Side-chain substitutions in a nanobody against a DUF4258 protein

A tyrosine sits on a strand of our target, in a site that also holds aliphatic side chains, an arginine and acidic loops. The target is a DUF4258 domain-containing protein from Planctomycetota, possibly a single domain of it, and the binder is a nanobody.

Target sequence: MIDATIIWDLEDDPEGNVQHLAEHGITVEEAEEVLRDPRSRTGRSRRTGRPQVFGSTSTGKFITVIWEEVLDDPRTIYPVTAYEVPPPQGRKR

Starting nanobody: QLQLVESGGGLVQAGGSMRLSCAASRNISSLLLGWHRQAPGKQRELVAKIAGSISEYADSVKGRFTISRDNTKNTVYLQMNSLKVEDTAVYYCAAYNPLDDELYWGQGTQVTVSS

Modelled complex:
Amino acid sequence: MIDATIIWDLEDDPEGNVQHLAEHGITVEEAEEVLRDPRSRTGRSRRTGRPQVFGSTSTGKFITVIWEEVLDDPRTIYPVTAYEVPPPQGRKR
Amino acid sequence: QLQLVESGGGLVQAGGSMRLSCAASRNISSLLLGWHRQAPGKQRELVAKIAGSISEYADSVKGRFTISRDNTKNTVYLQMNSLKVEDTAVYYCAAYNPLDDELYWGQGTQVTVSS
């Protein structure tokens, strides 16, 4: 679970993060669901080094959410992108 | 491609107040904004930053300085109260757009606090 304040721009701001996620078909609610879920797996993006999290949404998607750490006290993050990814495959024997 | 222009600096006596302004050439609502300062012979240091409606301050200015923004005017402010000689510096406005990973600086405005 990501324990931070999350900054979302206005829903109709064409240069904001809400619209940027919407271009990938991901809602604020889906992104927050994954960010707040203690079962979600955290990591770092290999492309940018930014922190990211992977998890399932109640809407049936497996997504990643990538964010920027913007304030330290209180801890505040700004989601920069999110998109669907292939879910992890089970181990085969 | 974002221009930032600081204004409002000048000479002020210790204990006085001053407000700096930073005008941006585009809408700032999605930007992370801050003020930095650099005194002669010192490294540039963070003074204050604001993300959305949440602000954070360097310990040396807490309780004396207030960062604010007016998105309708594309302007960020620094209200400086109870000024000290140690606050003498060039003050720089900074903006960061995390969606394109770009950091922008103004050219600075001089603040001089005399005793």

None of these nanobodies has been made or assayed; every structure and binding effect is a prediction.

That tyrosine is the target's Tyr78, and at the start the binder covers it with Pro98 and Leu99 of CDR3, its third binding loop. CDR2 lies along the target from Val70 to Pro74, while CDR1 faces the target's Asp13 and Glu15. Each candidate is made from, and compared with, the best design so far, which we call the template. Substitutions are always in the binder.

1. We begin in CDR2 with Gly52Gln, and predicted affinity is much higher. The glycine only grazes the target's Ile7, whereas glutamine rests against it and hydrogen-bonds to the backbone of neighboring Trp8, probably filling unused space. Elsewhere, binder Leu99 gains contact with target His20, and binder Ser29 loses a hydrogen bond to target Asp13. This candidate becomes the template.

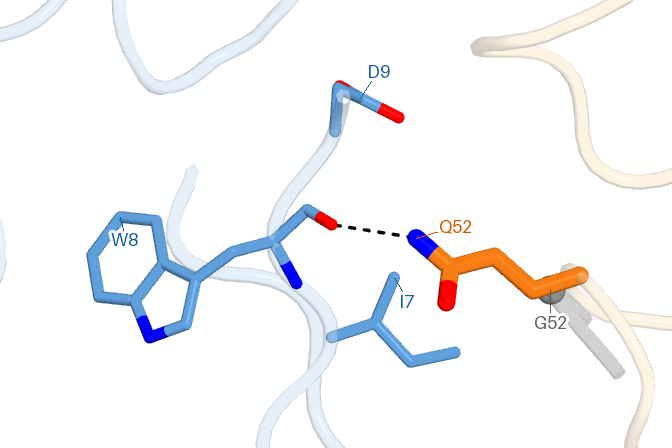
Gly52Gln, with the old residue in gray, the new side chain in orange, and the target's Ile7, Trp8 and Asp9 in blue. These views use one predicted model apiece and draw its polar contacts as dashes; the discussion ignores those that don't recur across predictions.

2. Ser29Arg in CDR1 and Lys49Met in CDR2 together come out far behind in the prediction. In the template, Ser29 just brushes the target's Asp9 and Asp13, while Lys49 lies against target Leu71 and donates a hydrogen bond to the backbone of target Val70. Methionine cannot supply that bond, which may matter, but the candidate has no reliable modelled pose and either substitution could be responsible.

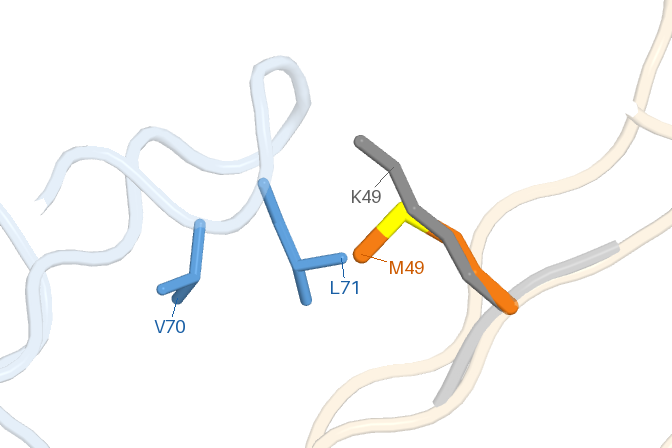
Lys49Met laid onto the template's pose, beside the target's Val70 and Leu71.

3. Ile54Ser, alone in CDR2, is expected to reduce affinity sharply. The isoleucine nestles against the target's Leu71 and Pro74, both nonpolar. The candidate cannot be placed with confidence, but a small, polar serine would presumably leave that patch poorly covered.

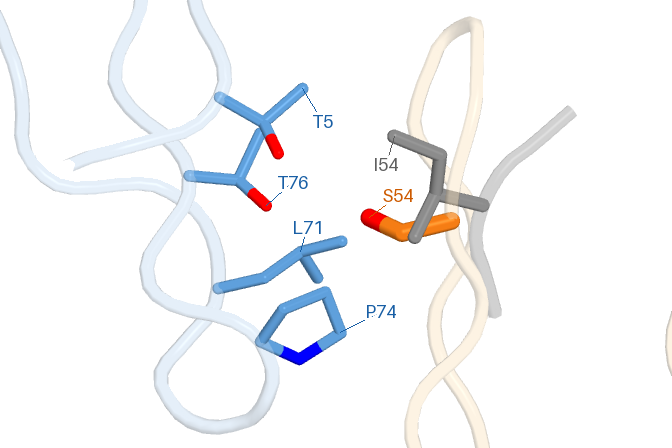
Ile54Ser laid onto the template's pose, near the target's Thr5, Leu71, Pro74 and Thr76.

4. With Glu56Ser in CDR2 and Tyr96Arg in CDR3, predicted affinity is lower. Serine gives up the glutamate's hydrogen bonds to the target backbone at Asp72 and Asp73. Arginine trades the tyrosine's hydrogen bond to target Arg50 and its packing against target Glu68 for a salt bridge to Glu68. Binder Lys62 also pairs with target Asp73, but binder Ser30 and Leu99 lose contacts. The new charge pairs apparently do not cover the losses.

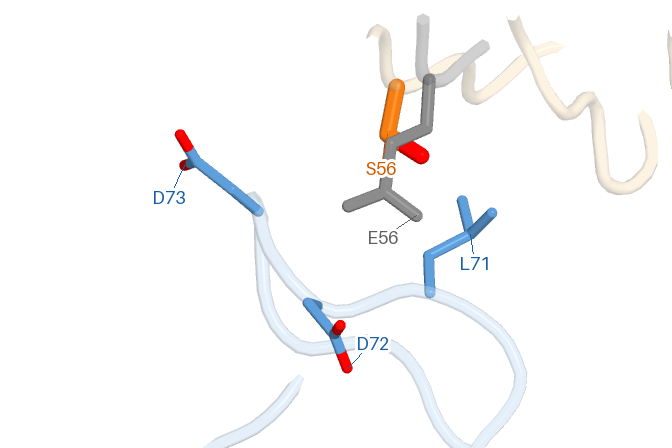
Glu56Ser beside the target's Leu71, Asp72 and Asp73.

5. Back in CDR2, Gln52Arg is predicted to diminish binding greatly. It removes the glutamine that touches target Ile7 and bonds to the backbone of target Trp8, and no dependable pose emerges. Although acidic target residues lie nearby, a longer, charged side chain seems a poor substitute for the neutral amide.

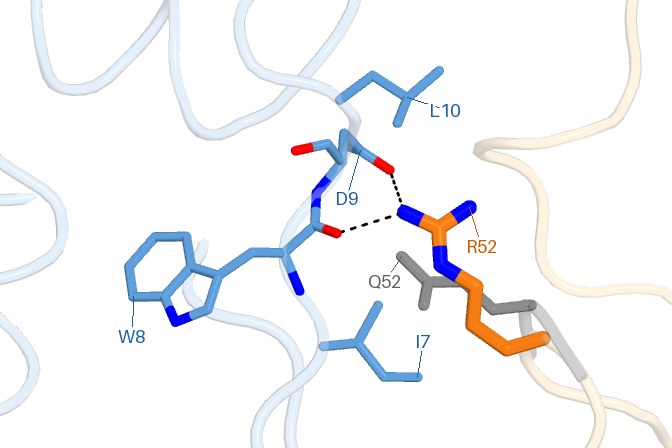
Gln52Arg with the target's Ile7, Trp8, Asp9 and Leu10.

6. At the same position, Gln52Tyr comes out far behind in the prediction. The placement is again uncertain, so we have no new contacts to read. A rigid ring may be unable to reproduce glutamine's bond to the target's Trp8 backbone. Taken with glycine and arginine, this suggests that reach and hydrogen-bond geometry matter more here than bulk.

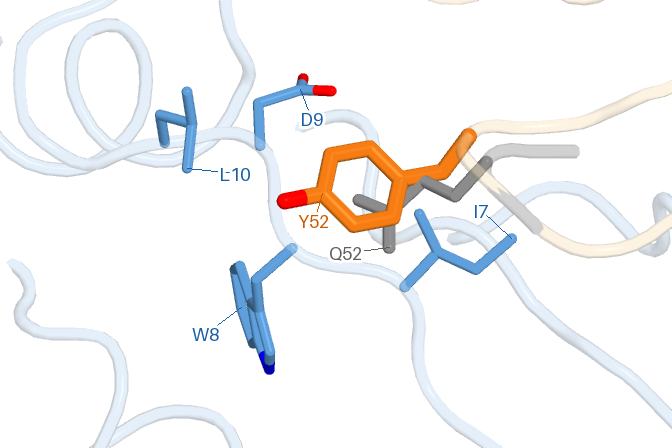
Gln52Tyr with the target's Ile7, Trp8, Asp9 and Leu10.

7. Pairing Ser30Met in CDR1 with Tyr96Gly in CDR3 is expected to hurt badly. In the template, the serine hydrogen-bonds to the backbone of target Glu15, and the tyrosine engages target Arg50 and Glu68. Both hydroxyls disappear, and glycine may also loosen the loop. The model settles on no clear pose, and we cannot divide the cost between the substitutions.

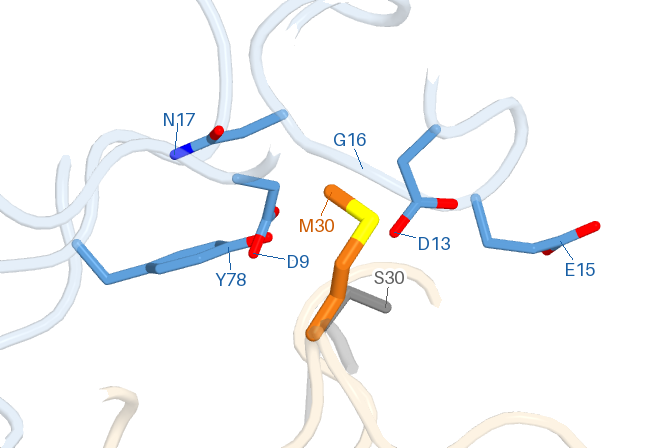
Ser30Met laid onto the template's pose, near the target's Asp13, Glu15, Gly16 and Tyr78.

8. Asn27Lys in CDR1 leaves predicted affinity about the same. The asparagine has no lasting contact, while lysine forms a salt bridge with target Asp13 and leans on target Glu15, which also pairs with binder Arg26. Such bridges may barely repay the cost of displacing water and ordering long side chains. The template keeps Asn27.

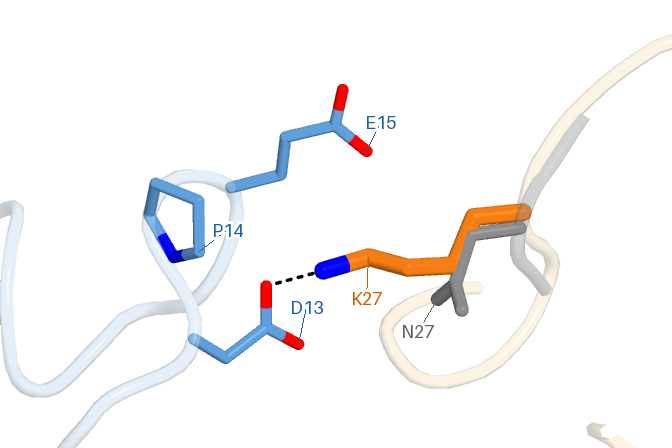
Asn27Lys next to the target's Asp13, Pro14 and Glu15.

9. Ala51Gln and Glu56Ser, both in CDR2, give a much lower predicted affinity. Position 51 moves its contact from target Leu71 to target Ile7 and Tyr78. Serine still touches Leu71 but lacks the bonds to the target's Asp72 and Asp73 backbone. Binder Ile54 and Lys62 gain contacts, while binder Leu99 leaves target His20. The missing bonds could explain the drop, as could a polar amide in largely nonpolar surroundings.

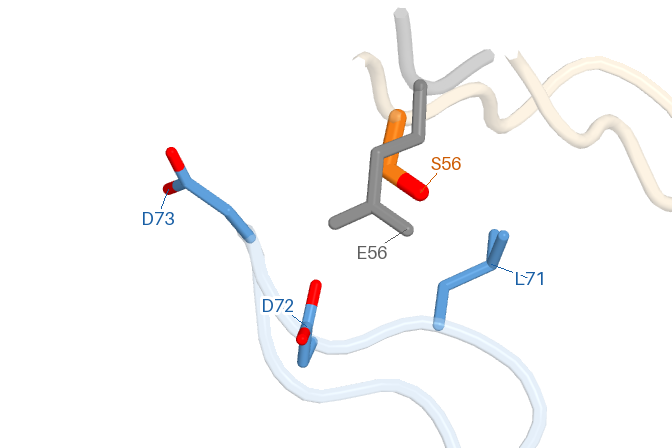
Glu56Ser in this candidate, with the target's Leu71, Asp72 and Asp73.

10. Combining Gln52Arg with Glu56Asp in CDR2 is expected to reduce affinity greatly. The nanobody adopts a different pose, in which arginine forms salt bridges with the target's Asp9 and Asp13, bonds to its Glu15 backbone and lies against its Tyr78. The glutamine's contacts are gone, and the aspartate finds no steady partner. Arginine seems to satisfy its charge at the expense of the original CDR2 fit.

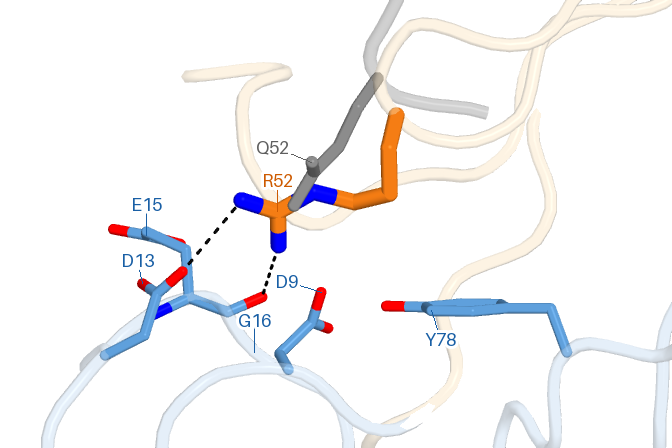
Gln52Arg with the old binder laid onto the new pose, among the target's Asp9, Asp13, Glu15 and Tyr78.

11. Ser30Asp in CDR1 is predicted to diminish binding severely. Serine's hydroxyl bonds to the backbone of target Glu15, in a region that also holds target Asp9 and Asp13. There is no trustworthy pose to inspect, but a carboxylate cannot donate a hydrogen bond and would plausibly be repelled here.

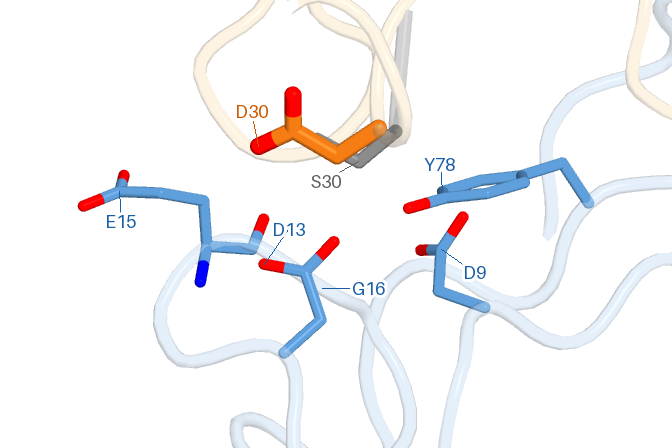
Ser30Asp laid onto the template's pose, near the target's Asp9, Asp13 and Glu15.

12. The candidate carrying Ser30Val in CDR1 and Glu56Tyr in CDR2 falls far behind in the prediction. Valine has no hydroxyl to offer the target's Glu15 backbone, and tyrosine may fit poorly where glutamate meets the target's Asp72 and Asp73. With the pose unresolved, both explanations remain conjecture.

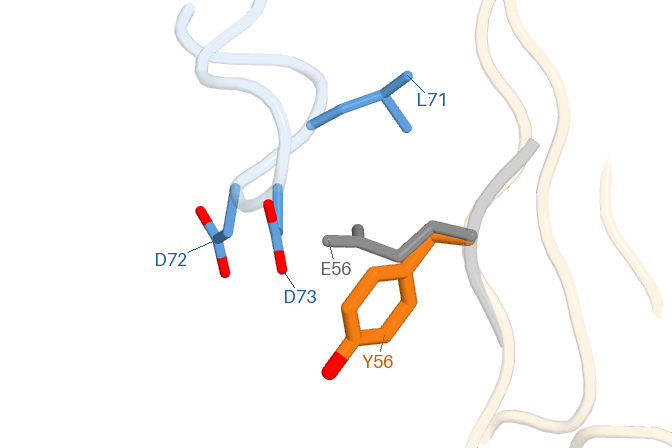
Glu56Tyr laid onto the template's pose, beside the target's Leu71, Asp72 and Asp73.

13. In CDR3, Pro98Val is expected to enhance affinity. Like proline, valine sits against the target's Glu68 and Tyr78, and its backbone hydrogen-bonds to target Arg50. Binder Tyr96 actually loses its packing with Glu68, so the contacts do not explain the gain. Perhaps the loop settles more comfortably without the proline ring. Val98 joins Gln52 in the template.

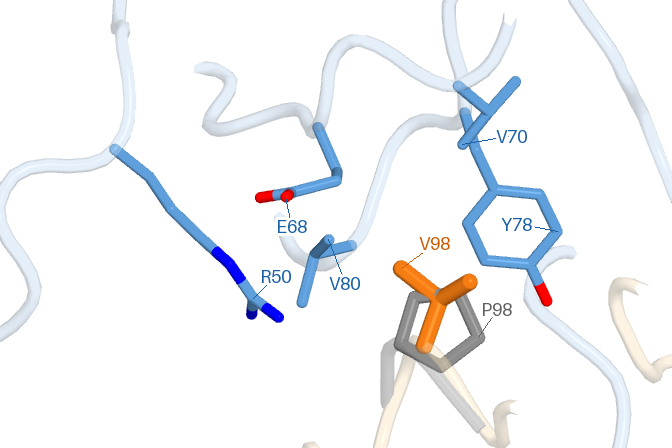
Pro98Val among the target's Arg50, Glu68, Val70, Tyr78 and Val80.

14. Glu56Asn in CDR2 comes out level in the prediction. In this template, glutamate bonds to the backbone of target Asp72 while sitting near its negative charge. Asparagine stays against target Leu71, bonds to the backbone of target Asp73 and avoids the like-charge encounter. The position therefore seems not to require a charge. The template retains Glu56.

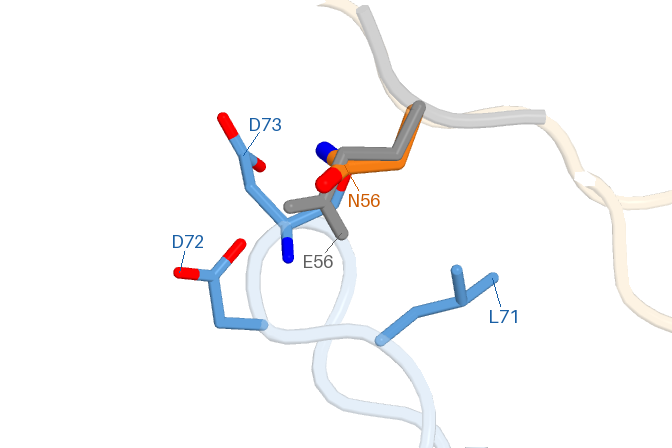
Glu56Asn beside the target's Leu71, Asp72 and Asp73.

15. Ser53Asp in CDR2 together with Leu99Ile in CDR3 is predicted to boost binding. Neither residue at position 53 makes a sustained contact with the target. Isoleucine keeps leucine's contacts with the target's Gly16, Asn17, His20 and Tyr78, and drops the one with Val80. Nothing here clearly accounts for the gain, and neither substitution is tried alone. Both pass into the template.

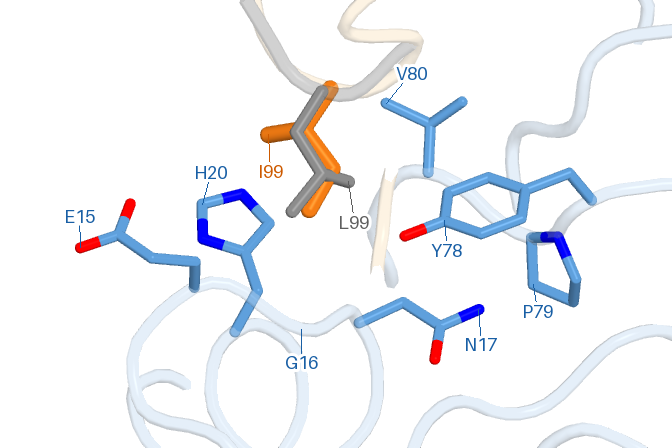
Leu99Ile among the target's Gly16, Asn17, His20, Tyr78 and Val80.

16. With Ser30Lys in CDR1 and Val98Gly in CDR3, predicted affinity is far lower. Lysine replaces serine's backbone bond to target Glu15 with packing and a salt bridge to that residue. Glycine keeps the bond to target Arg50 but has no side chain to cover target Glu68 and Tyr78. Binder Tyr96 now engages Glu68, while binder Asp101 comes near its like charge. Lost packing and a looser loop are plausible causes, though lysine may contribute.

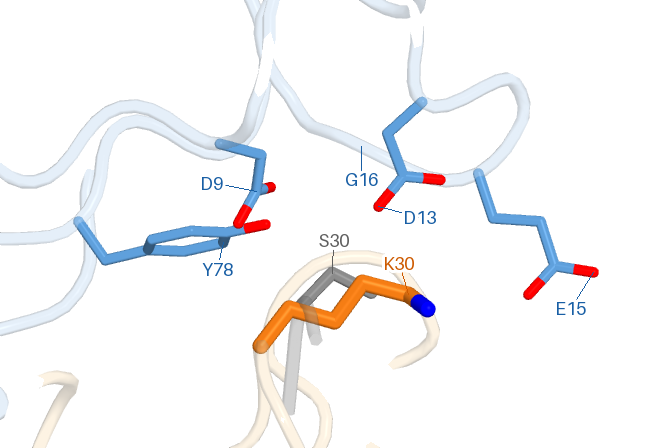
Ser30Lys near the target's Asp9, Asp13, Glu15 and Tyr78.

17. Ala51Met and Glu56Asp, both in CDR2, make little difference to predicted affinity. Methionine keeps alanine's contact with target Ile7 and exchanges target Leu71 for Val70 and Tyr78. Aspartate preserves the bonds to the target's Asp72 and Asp73 backbone but lies near both negative charges. Binder Ile54 and Lys62 gain contacts, and binder Ser30 loses its hydrogen bond. Gains and losses may cancel, and the template stands.

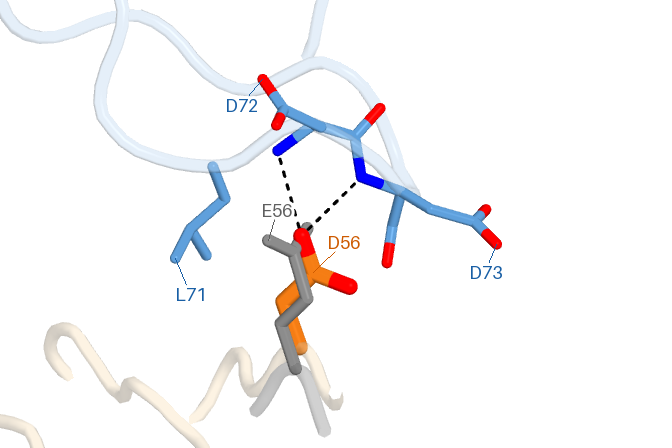
Glu56Asp beside the target's Leu71, Asp72 and Asp73.

The best design of the series is candidate 15, carrying Gly52Gln, Ser53Asp, Pro98Val and Leu99Ile. Its interface is modelled with confidence, and it comes out far ahead of the start in the prediction.

Final nanobody: QLQLVESGGGLVQAGGSMRLSCAASRNISSLLLGWHRQAPGKQRELVAKIAQDISEYADSVKGRFTISRDNTKNTVYLQMNSLKVEDTAVYYCAAYNVIDDELYWGQGTQVTVSS

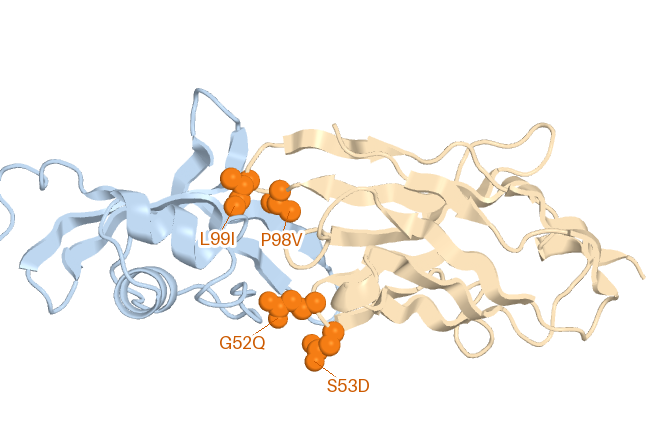
The whole final complex, with the target in pale blue, the binder in pale orange and the side chains that differ from the start as orange spheres.

So what does this target want from a binder? In CDR2, the predictions favor nonpolar packing combined with hydrogen bonds to the target's backbone. The clearest cases are binder Gln52, reaching target Ile7 and Trp8, and binder Ile54, covering target Leu71 and Pro74. Binder position 56 accepts glutamate or asparagine, apparently because either can bond to the backbone of the acidic loop. Binder Lys49 looks worth keeping, although it is never changed alone.

In CDR3, the predictions favor branched, nonpolar side chains over the target's Tyr78: valine at binder position 98, and isoleucine at 99, which is supported only alongside binder Asp53. The binder's Tyr96 and Asp101 hold target Arg50 through a hydrogen bond and a salt bridge. In CDR1, the preference is for the small hydroxyl of Ser30 against the target's Glu15 backbone.

The predictions argue against glycine, arginine or tyrosine at binder position 52, serine at 54 and aspartate at 30. Less certainly, since they come paired with other substitutions, they disfavor serine at 56 and glycine at 96 or 98. And although the site is rich in acids, no candidate that adds a lysine or arginine comes out ahead, so the modelled interface seems to reward close fit and backbone hydrogen bonds more than extra salt bridges.